The target is the arsenate reductase ArsC from Hyphomicrobiales, an enzyme that reduces arsenate to arsenite. The binding site spread across the edge of a sheet, the end of a helix and the loops around them.

Target sequence, possibly a single domain: MAGRTSSTRTKPGQQVPRIFNVLFLCRANSARSIMAESILRKMAPMRFAAFSAGNLPASAVHPMTLATLQKMDCPIENLRPKSWDEFKGLNRVAMDFVFTVCDTLTGEQCPSWPGQPFTAHWAIDDPTLVEGSELQRLAAFRRAADAIANRLSVFTALPIESIDRMSLQTQLRAIGNNPS

Starting minibinder: QSASEEARRARLRARLRRLKREYREGKEQLKKADPGNELMRYYLRQAARFLKRQIEKVKRKLQ

Modelled complex:
Amino acid sequence: MAGRTSSTRTKPGQQVPRIFNVLFLCRANSARSIMAESILRKMAPMRFAAFSAGNLPASAVHPMTLATLQKMDCPIENLRPKSWDEFKGLNRVAMDFVFTVCDTLTGEQCPSWPGQPFTAHWAIDDPTLVEGSELQRLAAFRRAADAIANRLSVFTALPIESIDRMSLQTQLRAIGNNPS
Amino acid sequence: QSASEEARRARLRARLRRLKREYREGKEQLKKADPGNELMRYYLRQAARFLKRQIEKVKRKLQ
């Protein structure tokens, strides 16, 4: 058992990143994947470097995404839709985790990602499809953000530094099916 | 009502301690970061700015 005053980073011969890189994917990269990036940055800024992308990026982050994140005190600086091409290729940041957060992307071929990340599908209902008053639509965005936050709470509680690869993959898939 | 306010202040103090710890860790990692790793250095600066703002918000709620 390591003492409380000693560093926990002293395992010789292990080259595991101190901060894990996490990429969230959705088609437009304007709502759900942006929410996931921002919420994870708030939850565990010194454990995870969060990114997001899409295969058909929108021109801007949805205004209700930004409004929802601001009310949750999540960081909103430099959030932008971006193509997943920014993360492909050998000279790109190697991802440790890649999560799809919308249902439409699971039927599409994702590119190979450098670093052979863990992957899982964490489908979240598309809040942009909810019709109604502004209040009803904002409530849909908040429900999506809460669903994402619940999955991320389970994820960030996992002992990812010590769990074996197969057990981790199993638990990551389970989060998509039962986020509480 | 007094027990509920006491619990709220205790949660805020616990959050403040965690935020301060993370802020110190981020500053330390930034000192150790390879000067050529611009992506990680950028991320650490953004994380530190966010943590500092959160610390100030929690301090205001405890006044």

The binder initially engaged mainly through its second helix, with Leu39, Tyr43, Phe50 and Leu51 providing packing, and Arg53 and Lys57 forming salt bridges. All structures and binding changes described here were computed, not measured in the lab. Each design was compared with its parent, the best design up to that point.

After Gln54Ile, the binder was predicted to bind more loosely. Gln54, on the second helix, had only grazed the target's Asp73, and isoleucine made no lasting contact. A greasy side chain may be a poor neighbor for that carboxylate.

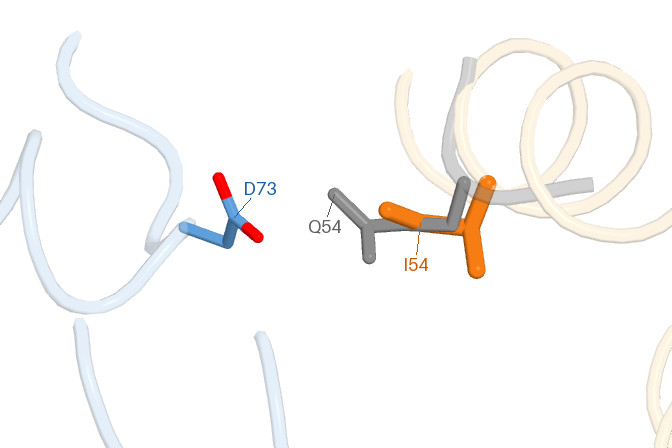
Gln54Ile near target Asp73, with the old side chain in gray, the new one in orange and target residues in blue. Here and below, any dashes link polar atoms that lie close in one sampled model; some don't hold up in repeat predictions, and the text doesn't count them.

Introduced into the binder, Lys57Glu compromised the predicted affinity. Lysine had formed a salt bridge with the target's Asp73, while glutamate found no steady partner. Reversing the charge probably traded attraction for repulsion.

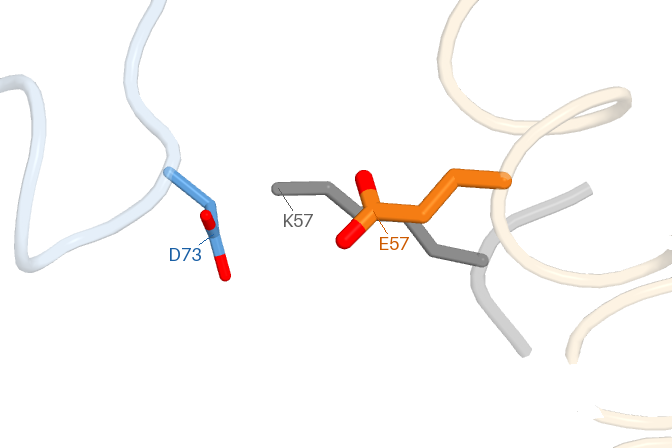
Lys57Glu near target Asp73.

The modelled effect of Glu22Phe was a large reduction in binding. Glu22, on the first helix, had lightly touched the target's Pro45 and Met46. Those nonpolar residues might seem to invite a ring, but the variant could not be placed reliably, leaving the cause uncertain.

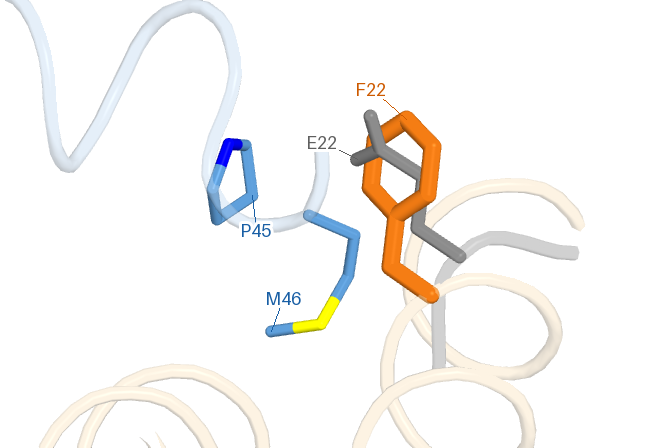
Glu22Phe beside target Pro45 and Met46.

With Gly26Tyr, the binder was expected to bind much more loosely. Gly26 lay a turn farther along the first helix, just reaching the target's Met46. No dependable complex emerged, perhaps because this close approach left no room for tyrosine.

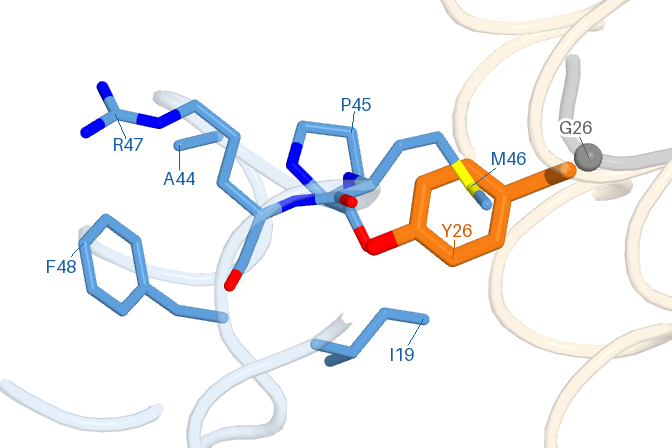
Gly26Tyr laid onto the parent's pose, near target Ile19, Pro45, Met46 and Phe48.

Gln54His gave a sharply lower predicted affinity. Glutamine's faint contact with the target's Asp73 gave way to an uncertain binding arrangement. Since both isoleucine and histidine fared worse, a slender, flexible polar side chain may fit best here, though so slight a contact hardly explains the loss.

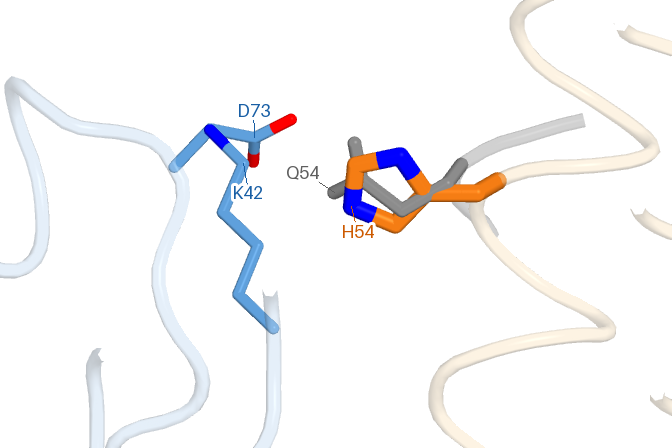
Gln54His near target Lys42 and Asp73.

For Leu51Arg, the computed effect was a large drop in binding. Leucine had rested against the target's Pro45, and with arginine the binder had no convincing placement. A charge likely suited the proline ring poorly, especially with the target's Arg41 and Lys42 in the same region.

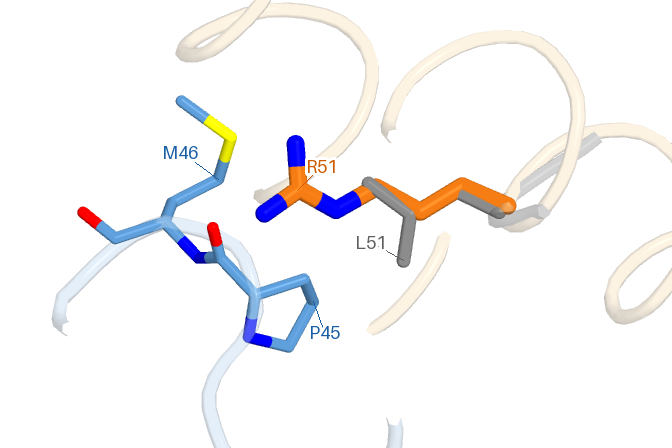
Leu51Arg laid onto the parent's pose, beside target Pro45 and Met46.

After Gln29Asn, binding was predicted to loosen. From the first helix, glutamine had brushed the target's Ile19 and Met46, whereas the shorter asparagine brushed Val16 and Pro17. Reach may matter here, although the contacts were marginal either way.

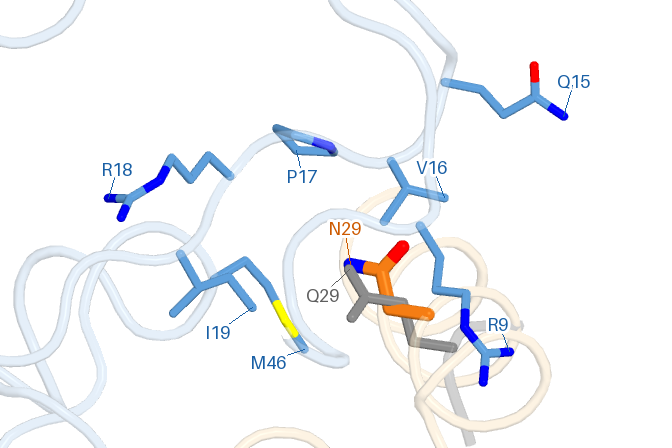
Gln29Asn near target Val16, Pro17, Ile19 and Met46.

Introducing Gln46Asp greatly improved the predicted affinity. Gln46, midway along the second helix, had barely reached the target's Asn78. Aspartate hydrogen-bonded to that residue and formed a salt bridge with the target's Arg41, while the binder's Met40 gained packing against Ala49. A short acidic side chain apparently suited both polar partners at once. This design became the parent.

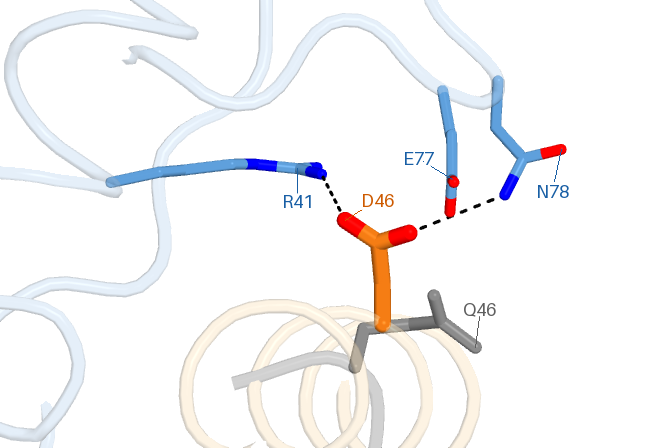
Gln46Asp with target Arg41, Glu77 and Asn78.

The effect of Met40Arg, judged against this new parent, was a steep fall in predicted binding. Methionine, early in the second helix, had lain against the target's Ile19 and Ala49. The arginine variant had no trustworthy pose, plausibly because burying a charge on this nonpolar patch is costly.

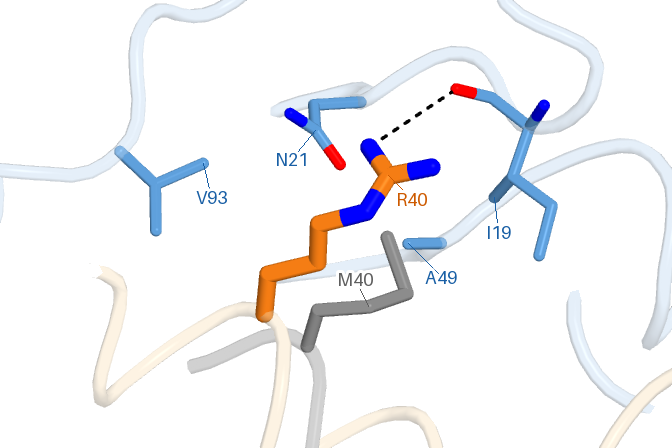
Met40Arg near target Ile19, Asn21, Ala49 and Val93.

After Leu44Trp, the binder was expected to bind about as before. Leucine had skimmed the target's Ile19 and Met46, and tryptophan packed against both. The binder's Met40 gained the target's Phe51 and Val93, and Tyr42 hydrogen-bonded to the target's Asn78 backbone, but Met40 and Gln29 both lost their packing on Ile19. The larger ring seemed to redistribute contacts without a net benefit, so leucine stayed.

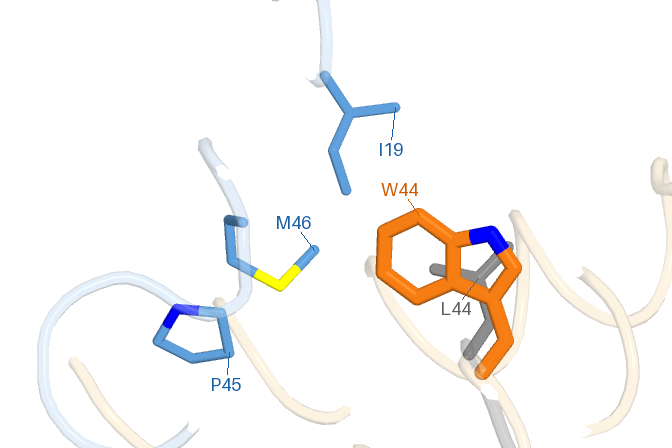
Leu44Trp beside target Ile19, Pro45 and Met46.

Leu39Ile largely conserved the predicted affinity. Near the start of the second helix, leucine had packed against the target's Phe51, Phe87 and Val93, and isoleucine kept all but Phe87. Elsewhere, the binder's Leu51 gained contact with Pro45 and its Met40 lost Ile19. This hydrophobic patch apparently accepted either shape, and the parent was retained.

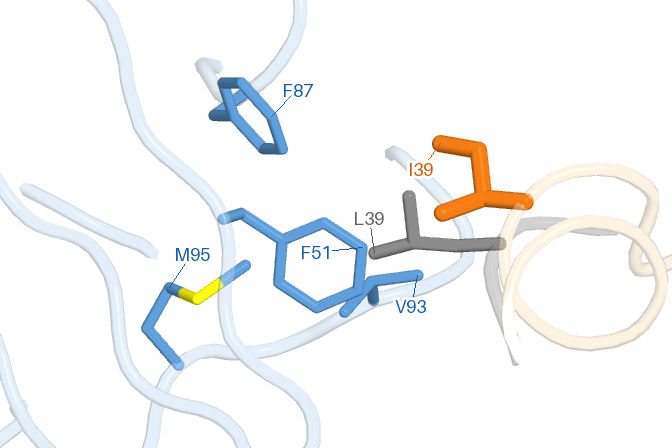
Leu39Ile against target Phe51, Phe87, Val93 and Met95.

The modelled effect of Tyr43Arg was a large reduction in binding. Tyrosine had packed against the target's Arg41, Ala49 and Phe51 and hydrogen-bonded to the backbone of Pro45 and Phe48. Arginine kept the Ala49 and Phe51 packing, formed a salt bridge with Glu37 and bonded to the Ala50 backbone instead. However, it also placed a positive charge near the target's Arg41, and the binder's Asp46 lost its hydrogen bond to Asn78. The new contacts probably could not repay that repulsion and the loss of tyrosine's fit.

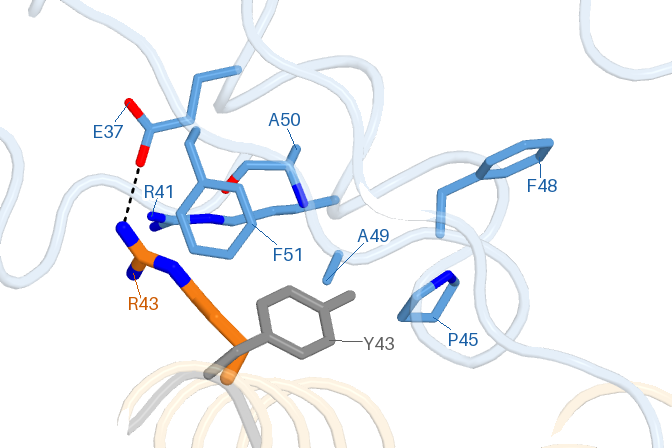
Tyr43Arg among target Glu37, Arg41, Pro45, Phe48, Ala49, Ala50 and Phe51.

With Met40Thr, the binder was predicted to bind far more loosely. Where methionine had covered the target's Ile19 and Ala49, threonine yielded no reliable complex. Taken with the arginine result, this suggested that the position needs both length and nonpolar character.

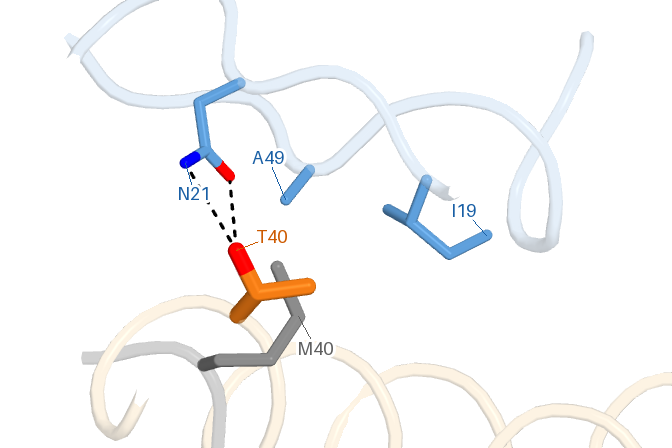
Met40Thr near target Ile19, Asn21 and Ala49.

Introduced into the second helix, Phe50Trp improved the expected affinity. Phenylalanine had packed against the target's Lys42 and Pro75, and tryptophan kept these while reaching Cys74. The binder's Leu44 also settled against Met46, though its Gln54 lost a hydrogen bond to Asp73 present in the parent. The broader ring likely covered this surface more fully. The design, now carrying Gln46Asp + Phe50Trp, became the parent.

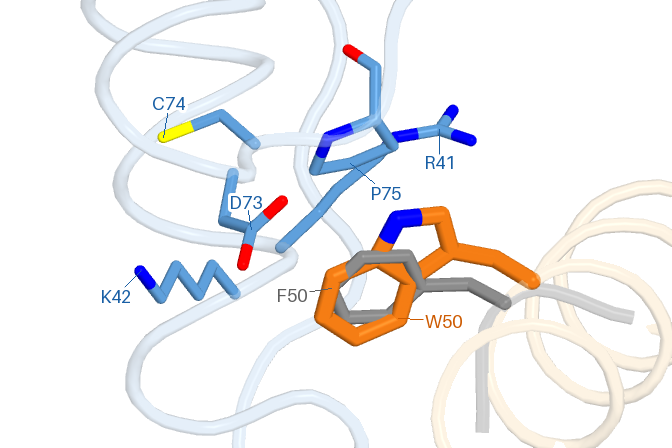
Phe50Trp with target Arg41, Lys42, Asp73, Cys74 and Pro75.

The computed effect of Asp34Pro was a reduction in binding. Neither residue, in the loop between the binder's helices, made steady contact with the target, so the interface offers no explanation. Proline may have strained the turn.

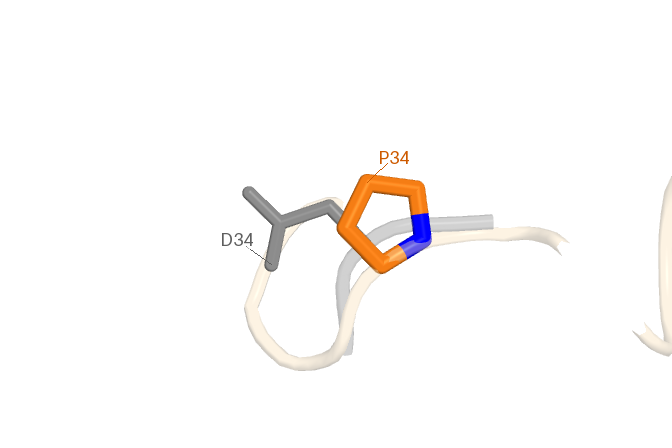
Asp34Pro, with no target residue close enough to be drawn.

After Leu44Gly, predicted binding was much weaker. Leucine had packed against the target's Met46, and without its side chain the binder's position became uncertain. Glycine also tends to destabilize helices. Since tryptophan had been tolerated, this position seemed to need hydrophobic bulk more than one exact shape.

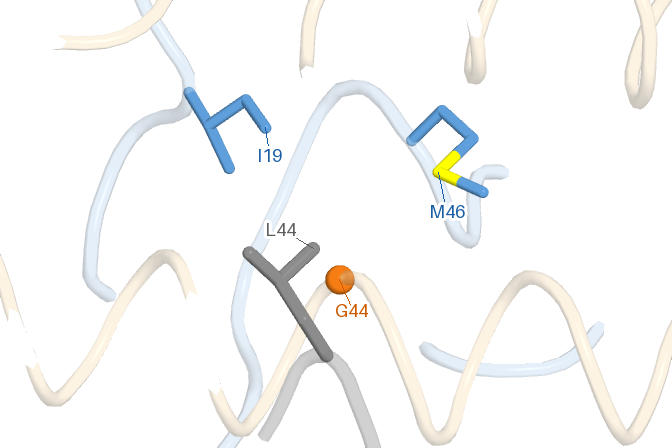
Leu44Gly near target Ile19 and Met46.

The best design overall was Gln46Asp + Phe50Trp, with a confidently modelled interface and much better predicted binding than the starting minibinder.

Final sequence: QSASEEARRARLRARLRRLKREYREGKEQLKKADPGNELMRYYLRDAARWLKRQIEKVKRKLQ

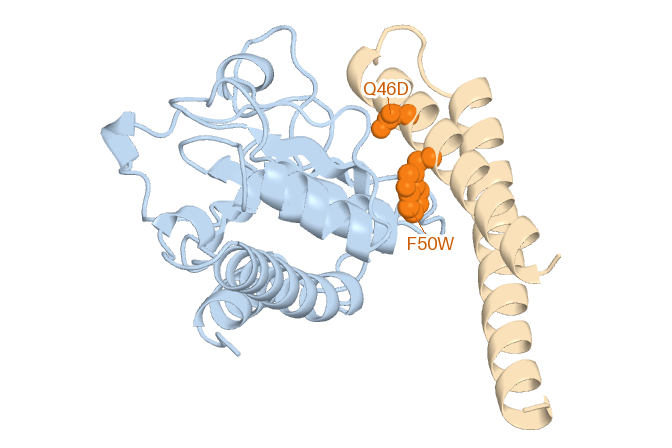
The final complex, with the target in pale blue, the binder in pale orange and the side chains that differ from the start as orange spheres.

For this target, the predictions favor a binder whose second helix combines nonpolar packing with well-placed charges. The packing calls for leucine or isoleucine at binder position 39 against the target's Phe51 and Val93, methionine at 40 over Ile19 and Ala49, a sizeable hydrophobe at 44 beside Met46, and leucine at 51 near Pro45. Tyrosine at 43 supplies both a ring and backbone hydrogen bonds, and tryptophan at 50 covers Lys42, Cys74 and Pro75. The charges are aspartate at 46 for the target's Arg41 and Asn78, lysine at 57 for Asp73, and the untested arginine at 53 for Glu77.

The same predictions argue against arginine at binder positions 40, 43 or 51, an acid at 57, and small side chains at 40 or 44. They also disfavor aromatic rings at 22 and 26 on the first helix, proline at 34, and the replacements tried for the glutamines at 29 and 54, so a residue with little target contact was not necessarily free to change.